# Side-Chain Replacements in an Antibody Fv Against Sigma-70

The target is the RNA polymerase subunit sigma-70, or possibly one domain of it; sigma factors guide bacterial RNA polymerase to promoters. The binder is an antibody Fv, with one heavy and one light variable domain. Every structure and every effect on binding described here is computed from models, and none has been tested at the bench. Residues are numbered sequentially along each chain, not by an antibody numbering scheme.

Target sequence: MDKKLLSDYIDACAMVKETEQEIKKLKQKKIKIAEGVVKGSNPEFPYQPRNFHIHGTEFGYADDMNLRRKEKVLEERKKRAEEIKTQTEEWMNSIPLRMQRIVKYKIFEGLSWEETAGRLGRKANGDSLRMEFHNFMKKIK

Starting design, heavy then light: VH: QVQLVETGGGLVQPGGSLRLSCEASEIPYDDDDMTWVRQAPGKGLEWVSLIRASGFSLLSDSLKGRFTVSRDNSKNTMNLEMNSLRAGDTAVYYCARGDLFNPLLDNVWGQGTTVTVSS VL: AIQLTQSPSSLSASVGDRVTITCQATHDLSAELNWYQQKPGKAPKLLIYDASNLQTGVPSRFSGSGFGTTFTFTISSLQPEDIATYFCHQENYVRGIFGPGTKVEIK

Modelled complex:
Amino acid sequence: MDKKLLSDYIDACAMVKETEQEIKKLKQKKIKIAEGVVKGSNPEFPYQPRNFHIHGTEFGYADDMNLRRKEKVLEERKKRAEEIKTQTEEWMNSIPLRMQRIVKYKIFEGLSWEETAGRLGRKANGDSLRMEFHNFMKKIK
Amino acid sequence: QVQLVETGGGLVQPGGSLRLSCEASEIPYDDDDMTWVRQAPGKGLEWVSLIRASGFSLLSDSLKGRFTVSRDNSKNTMNLEMNSLRAGDTAVYYCARGDLFNPLLDNVWGQGTTVTVSS
Amino acid sequence: AIQLTQSPSSLSASVGDRVTITCQATHDLSAELNWYQQKPGKAPKLLIYDASNLQTGVPSRFSGSGFGTTFTFTISSLQPEDIATYFCHQENYVRGIFGPGTKVEIK
Repeated sequence: MDKKLLSDYIDACAMVKETEQEIKKLKQKKIKIAEGVVKGSNPEFPYQPRNFHIHGTEFGYADDMNLRRKEKVLEERKKRAEEIKTQTEEWMNSIPLRMQRIVKYKIFEGLSWEETAGRLGRKANGDSLRMEFHNFMKKIK
Repeated sequence: QVQLVETGGGLVQPGGSLRLSCEASEIPYDDDDMTWVRQAPGKGLEWVSLIRASGFSLLSDSLKGRFTVSRDNSKNTMNLEMNSLRAGDTAVYYCARGDLFNPLLDNVWGQGTTVTVSS
Repeated sequence: AIQLTQSPSSLSASVGDRVTITCQATHDLSAELNWYQQKPGKAPKLLIYDASNLQTGVPSRFSGSGFGTTFTFTISSLQPEDIATYFCHQENYVRGIFGPGTKVEIK
């Protein structure tokens, strides 16, 4: 098993997160437009004619199509990340148990180095968990 | 210790192109991630790109479509191809070994190469 | 996207003074924030990793602390060789950003 699987998984997860952020921004734009329409639809409000047609702020057909395309891309990226994770889990059977736990917490579960260290503890010689993992990865090529 | 040397900087007109290279002096560049960081005169540090040992690369959103990063592990080099250059691309360009997300690498940065974009 | 701010943007202090720089993040970073020193005309140098860990070979007068969105970098006794710009840096596997920097000068 090639240690490149680990970087492939990290990169796949990063792409998932970036796509999620793009979708979140598009959904927030859609929500803000809907809230503006509801507020502007109050019959006692003096700017009602303006609220019927906010073309510059509307979530149009092209925006909705872009949102749907991003959601499809997100599902594809999640699937690829899960496939790589499965291959990485097979590779993990060949490495020390402590390193398997580092991969599980830091990479699969997305914990910070500090959170991961809280689960595992640090070595007696004072090396940080980051350095311990770095040194291990250098050894295995 | 590995030393990194950037080359290819210079004076270029707006709209022009340059190719920067980062060469590792020894020892296996091919299992480390590489990063470009730039610094405009009197300004802060800006991440430009990452390239993994696998060849996977990512560029800053503002530079996508104009810049390309690649690596040639047989020569221990990483390249940054810069096209459609603008005055705002004027900076010192540093390469560094490992991405900047692994600060435990032995502070392996190049000395930087200067790109000046002016007419 | 995550943004980092630093305060102050510059400072001037005497040799022996305690210097404190703050970095603020728009998102929770846990402890995954680093501090870099850049002397004029030189590449940046890592001083502190993961908020509070001193890099090998870095003098003990440098320290860091913080968690979440607020981080502090301290020089306990400023030395003439500490004239530099100090940057916080958000650690990220793929994309990382630097703070705008704090310029430290001697009076």

In the starting model, the binder sits against target helices rich in charge. Heavy Asp32 pairs with target Lys138, and heavy Arg52 with target Asp11, which heavy Phe56 also touches. On the light chain, Glu32 forms a salt bridge with target Lys106 and a hydrogen bond to the backbone of Trp113. Light Asp50 and Glu91 both pair with target Arg130, Arg95 pairs with Glu18, Ser30 hydrogen-bonds to Ser112, and Tyr93 rests on Ile10 and Lys106.

1. The first mutant carries glycine in place of heavy Asp32 (CDR-H1) and isoleucine in place of light Tyr93 (CDR-L3). Asp32 forms the salt bridge with target Lys138; Tyr93 lies against target Ile10 and Lys106. Predicted binding is reduced, and the starting design remains the best design so far. The model gives no trustworthy placement for this mutant, so its contacts cannot be read. Glycine cannot supply the lost charge and isoleucine has no aromatic ring, so either replacement may contribute.

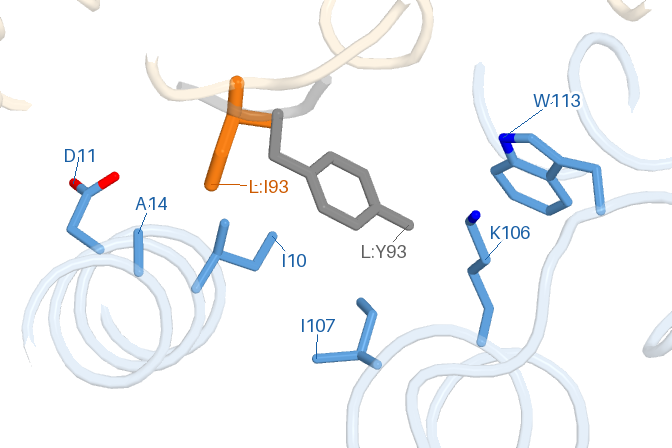
Light Tyr93 (gray) and its isoleucine replacement (orange), laid onto the earlier design's pose, near target Ile10, Lys106 and Trp113 (blue). Dashes in these pictures mark polar contacts in a single prediction; some don't hold up in repeat predictions, and the text doesn't count them.

2. Here serine replaces heavy Asn102 (CDR-H3) and leucine replaces light Tyr49, a framework residue beside CDR-L2. Neither old side chain holds a steady contact with the target. Predicted binding is stronger, and this mutant becomes the best design so far. Leu49 now lies against target Arg130, while Ser102 only grazes it. Elsewhere, heavy Asp99 gains a hydrogen bond to His134, and heavy Phe101 reaches Ile10. Leucine may suit the nonpolar part of the arginine side chain, but the two replacements are not separated.

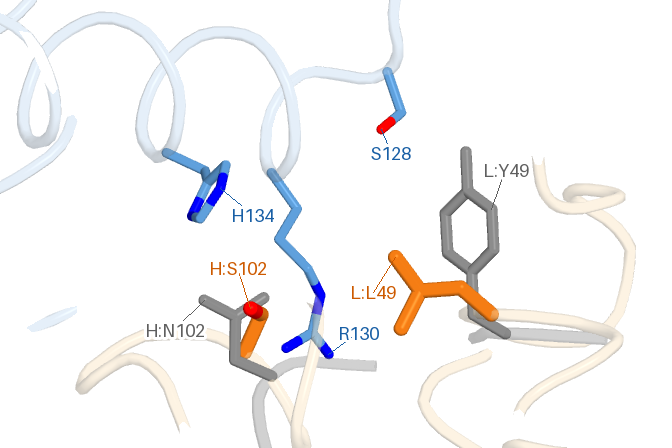
Light Tyr49 to leucine and heavy Asn102 to serine, with target Ser128, Arg130 and His134.

3. Methionine now takes the place of heavy Leu58 (CDR-H2), and alanine that of light Gly96 (CDR-L3). Leu58 makes only slight contact with target Met15 and Glu18; Gly96 makes none. The pair is predicted to be advantageous and is carried forward. Met58 adds a light touch on target Ala14, and Ala96 still has no steady contact. Methionine's longer nonpolar chain may help, though such small changes do not fully explain the gain.

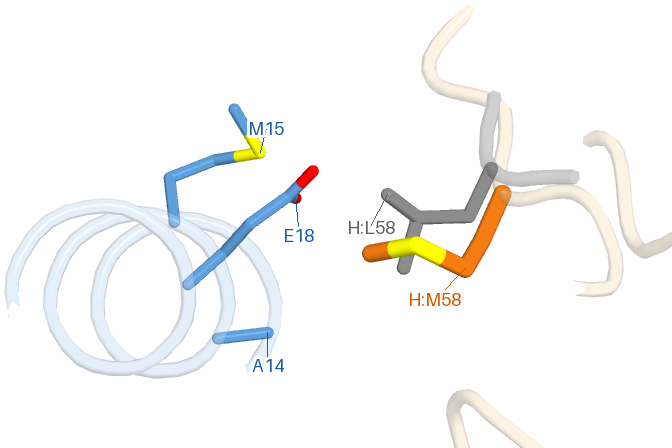
Heavy Leu58 to methionine, near target Ala14, Met15 and Glu18.

4. This mutant has glycine in place of heavy Asp32 and arginine in place of heavy Phe56 (CDR-H2). In the best design so far, Asp32 no longer holds a steady contact, whereas Phe56 lies against target Asp11 and Met15. Predicted affinity is much lower, so the mutant is set aside. Arg56 does form a salt bridge with Asp11, but contact with Met15 disappears, as does heavy Arg52's packing against Asp11. A likely reason is that the new charge pair does not make up for the lost aromatic contact.

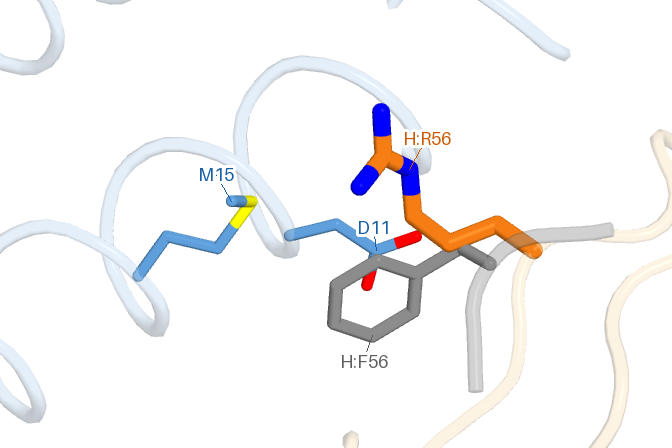
Heavy Phe56 to arginine, beside target Asp11 and Met15.

5. Serine replaces heavy Leu105 (CDR-H3), which has no steady contact, and leucine replaces light Glu32 (CDR-L1). Glu32 bridges target Lys106 and Arg130, hydrogen-bonds to the backbone of Trp113 and packs against that residue. The combination is predicted to be severely damaging and is not kept. The binder shifts on the target, and Leu32 now rests on Ser112. Uncharged leucine cannot pair with the two basic residues, which probably matters, though the heavy-chain replacement was made at the same time.

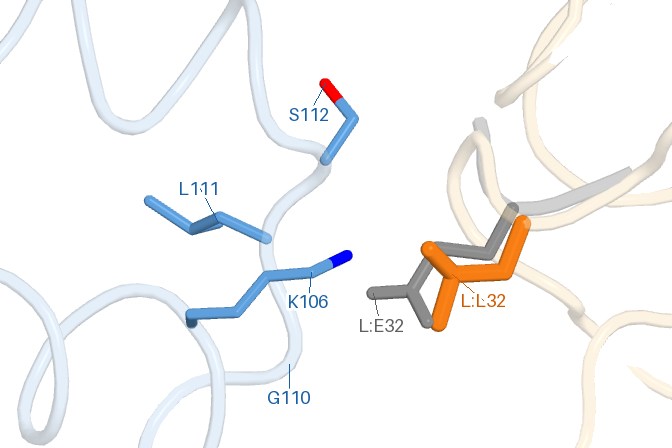
Light Glu32 to leucine, with the old binder laid onto the new pose, near target Lys106, Gly110, Leu111 and Ser112.

6. Three replacements come together: phenylalanine for heavy Leu105, glycine for light Ser30 (CDR-L1) and histidine for light Gln55 (CDR-L2). Only Ser30 has a steady contact beforehand, a hydrogen bond to target Ser112. Predicted binding is weaker, and the best design so far stands. None of the three new residues gains a steady contact, and light Glu91 loses its salt bridge with Arg130. Glycine has no side chain with which to keep the Ser112 bond, a plausible but unisolated cause.

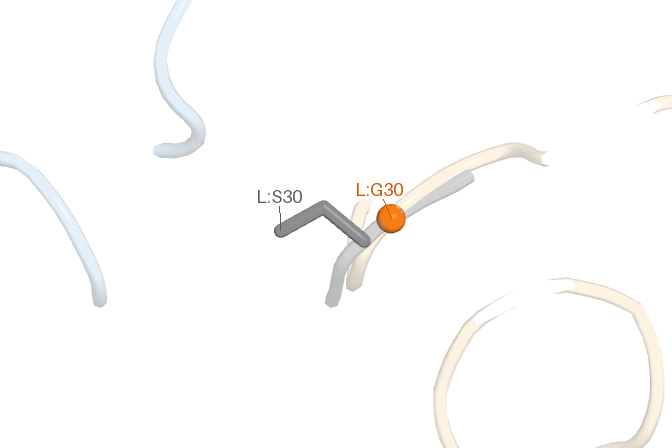
Light Ser30 to glycine, with the old binder laid onto the new pose; no target residue is close enough to be drawn.

7. A single replacement puts lysine in place of light Ser52 (CDR-L2), which has no steady contact with the target. Predicted binding is essentially unchanged, and the mutant is not carried forward. Lys52 packs against target Asp127 and forms a salt bridge with it, as opposite charges allow, while heavy Arg52 loses its packing on Ser7. The new pair may simply add little at this edge of the interface.

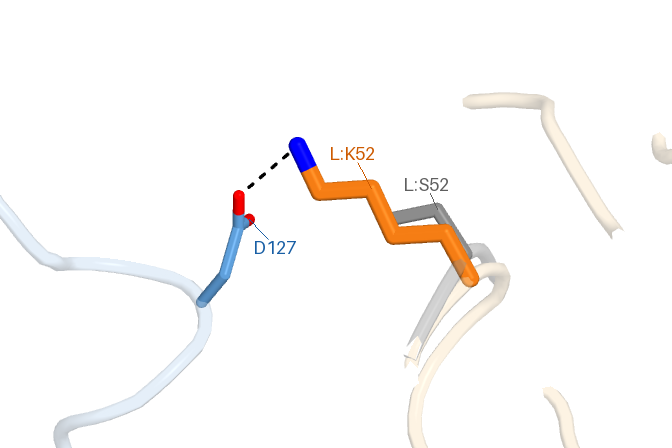
Light Ser52 to lysine, beside target Asp127.

8. The next mutant has glutamine in place of light Ser30, aspartate in place of light Glu32, and tyrosine in place of light Leu49, restoring the starting residue there. The old side chains respectively hydrogen-bond to Ser112, engage Lys106, Arg130 and Trp113, and pack against Arg130. The set is predicted to diminish binding greatly, and it is dropped. The pose shifts. Gln30 makes only passing contacts, Asp32 keeps just the Lys106 bridge, and Tyr49 packs on Arg130 and Asp127 and hydrogen-bonds to the latter. Light Asp50 loses Arg130 altogether. Aspartate is shorter than glutamate, which may limit its reach, but no one replacement can be blamed.

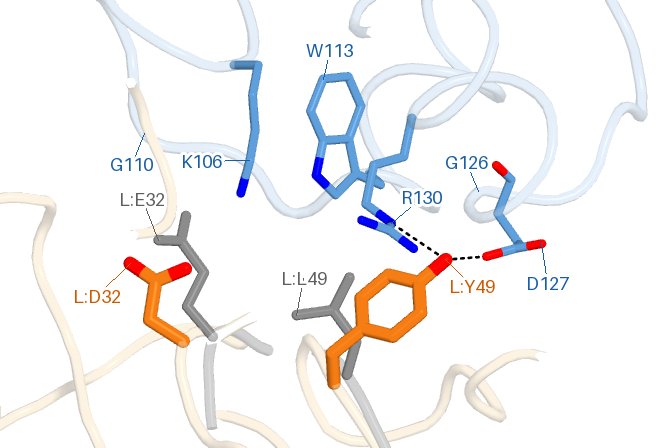
Light Glu32 to aspartate and light Leu49 to tyrosine, with the old binder laid onto the new pose, near target Lys106, Trp113, Asp127 and Arg130.

9. Methionine alone replaces heavy Phe56, which packs against target Asp11 and Met15. Predicted binding is far weaker, and the best design so far is retained. Met56 still touches Asp11 but not Met15. Salt bridges from heavy Lys64 to Glu18 and from light Glu91 to Arg130 also vanish, although light Tyr93 regains Ile10. Because nothing else was changed, the loss belongs to this replacement; the missing aromatic ring is the likely reason.

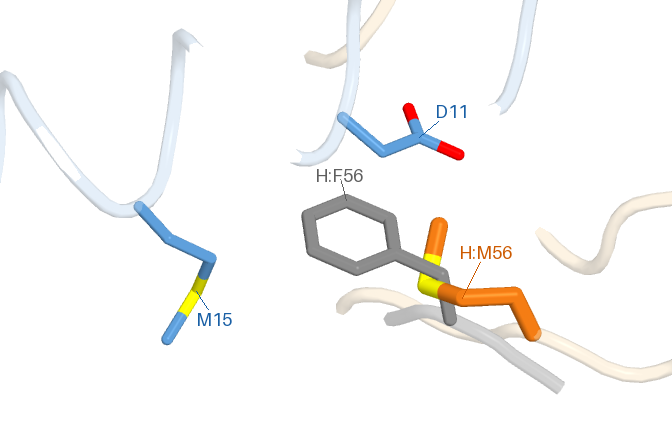
Heavy Phe56 to methionine, beside target Asp11 and Met15.

10. Glutamate stands in place of heavy Asp31 (CDR-H1), and tyrosine in place of heavy Arg52 (CDR-H2). Asp31 pairs with target Lys4; Arg52 packs on Ser7 and Asp11 and forms a salt bridge with Asp11. Predicted affinity falls sharply, and the mutant is rejected. No reliable placement emerges, so new contacts are unknown. Tyrosine lacks the positive charge that answers Asp11, whereas glutamate keeps its predecessor's negative charge; the arginine loss is thus a reasonable suspect, not a proven one.

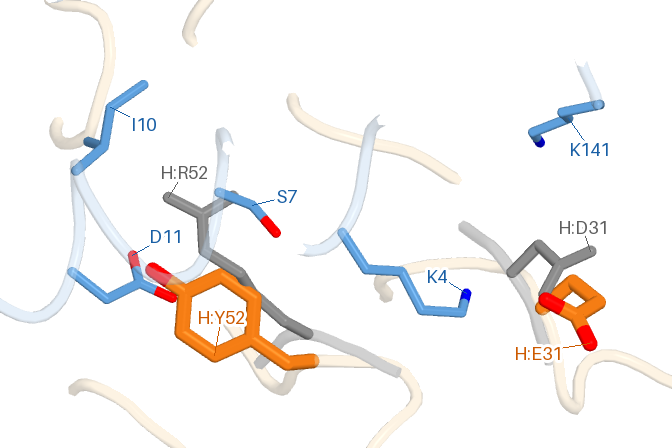
Heavy Arg52 to tyrosine and heavy Asp31 to glutamate, laid onto the earlier design's pose, near target Lys4, Ser7 and Asp11.

11. Serine alone replaces heavy Asn107, near the end of CDR-H3, where the old residue has no steady contact. Predicted binding is improved, and the mutant becomes the best design so far. Ser107 does not touch the target either. Heavy Asp99 now packs on His134 and light Tyr93 on Ile10, but heavy Phe101 loses its contact with Ile107 and its backbone hydrogen bond to Arg130, and light Glu91 loses its salt bridge with Arg130. These mixed changes do not explain the gain.

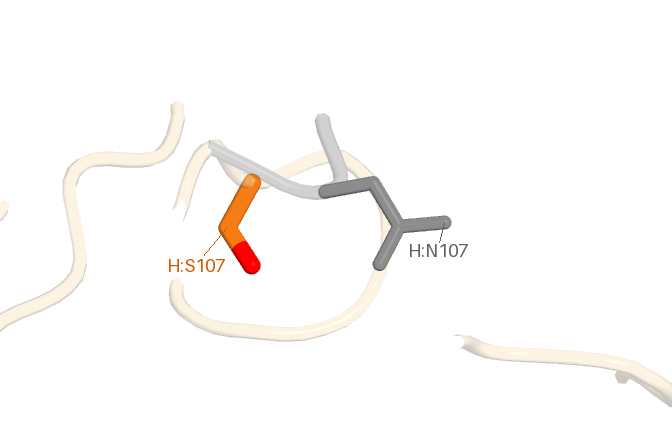
Heavy Asn107 to serine; no target residue is close enough to be drawn.

12. Glutamate replaces light Leu49, and lysine replaces light Val94 (CDR-L3). Leu49 packs against target Arg130 and Met131, and Val94 against Ala14. The pair is predicted to be highly damaging, and the best design so far is unchanged. The model cannot place the binder with confidence. Putting charged groups where nonpolar side chains meet Met131 and Ala14 is a likely problem, although glutamate might have been expected to attract Arg130.

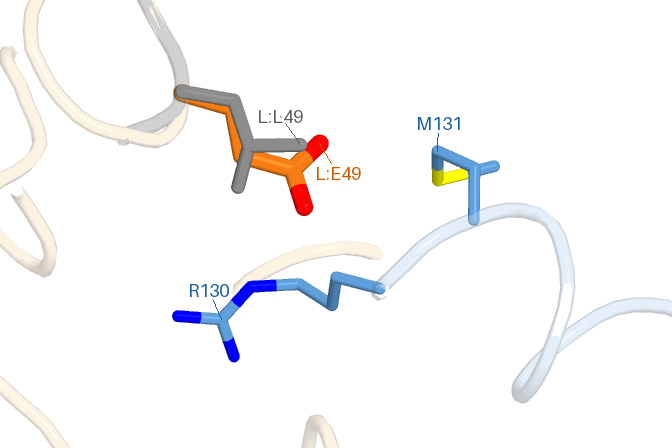
Light Leu49 to glutamate, laid onto the earlier design's pose, near target Arg130 and Met131.

13. Asparagine returns in place of heavy Ser102, and glutamine replaces light Glu91 (CDR-L3). Ser102 now hydrogen-bonds to target His134, while Glu91 has no steady contact. Predicted binding is reduced, and neither replacement is kept. Asn102 and Gln91 both lack steady contacts, and light Glu32 loses its bridge to Arg130. The missing His134 bond may contribute, but the two replacements are not tested apart.

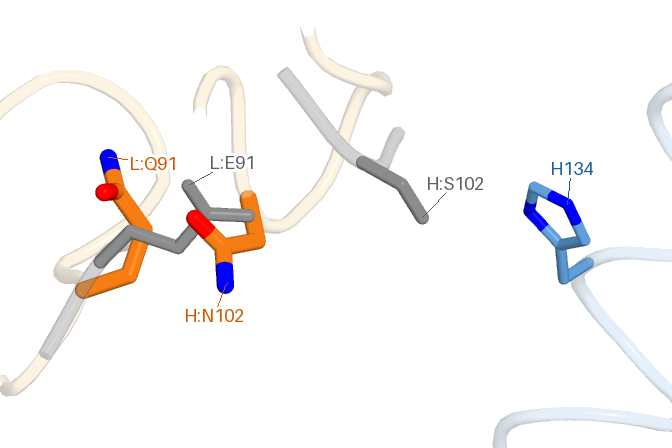
Heavy Ser102 to asparagine and light Glu91 to glutamine, with target His134.

14. Glutamate replaces heavy Asp99 (CDR-H3), phenylalanine replaces light Tyr93, and alanine replaces light Val94. Asp99 hydrogen-bonds to target His134 and packs on it and Lys138; Tyr93 packs on Ile10 and Ile107, and Val94 on Ala14. The trio is predicted to boost binding and is carried forward. Glu99 keeps the packing but not the hydrogen bond, and Ala94 loses its contact. Phe93 touches Ile10, Lys106, Ile107 and Trp113. Its less polar ring may suit this largely nonpolar pocket, though credit cannot be assigned to it alone.

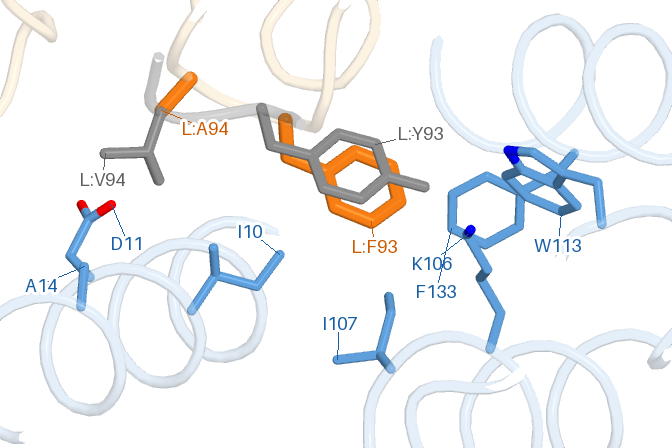
Light Tyr93 to phenylalanine and light Val94 to alanine, near target Ile10, Ala14, Lys106, Ile107 and Trp113.

This last mutant is the best design overall, with predicted binding far stronger than that of the starting design.

Final design, heavy then light: VH: QVQLVETGGGLVQPGGSLRLSCEASEIPYDDDDMTWVRQAPGKGLEWVSLIRASGFSMLSDSLKGRFTVSRDNSKNTMNLEMNSLRAGDTAVYYCARGELFSPLLDSVWGQGTTVTVSS VL: AIQLTQSPSSLSASVGDRVTITCQATHDLSAELNWYQQKPGKAPKLLILDASNLQTGVPSRFSGSGFGTTFTFTISSLQPEDIATYFCHQENFARAIFGPGTKVEIK

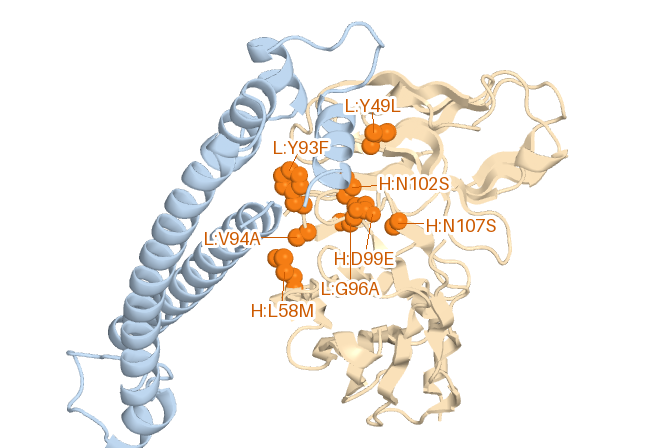
The whole final complex, with the target in pale blue, the binder in pale orange, and the side chains that differ from the start as orange spheres.

What this target wants from a binder

The predictions favor an interface that matches charge around a nonpolar center. Heavy Phe101, never varied, fills that center, touching target Leu6, Ile10, Phe133 and Met137. Heavy position 56 most clearly wants an aromatic ring: methionine alone is predicted to be very damaging, and arginine fares badly in company. Light position 93 also appears to favor an aromatic residue, with phenylalanine in the best design.

Around the center, heavy Arg52 answers target Asp11, while light Glu32 and Asp50 answer the basic Lys106 and Arg130. Keeping glutamate at light 32 is prudent, since both leucine and aspartate accompany large predicted losses. Leucine is favored at light 49 over tyrosine or glutamate, and a small serine at heavy 102 over asparagine, though always with other replacements present. Serine at heavy 107 helps by itself, for reasons the contacts do not show.

What to avoid is trading a nonpolar contact for a charge, or removing a charge that already has a partner. Nor does a new salt bridge guarantee a gain: lysine at light 52 finds Asp127, yet predicted binding does not move.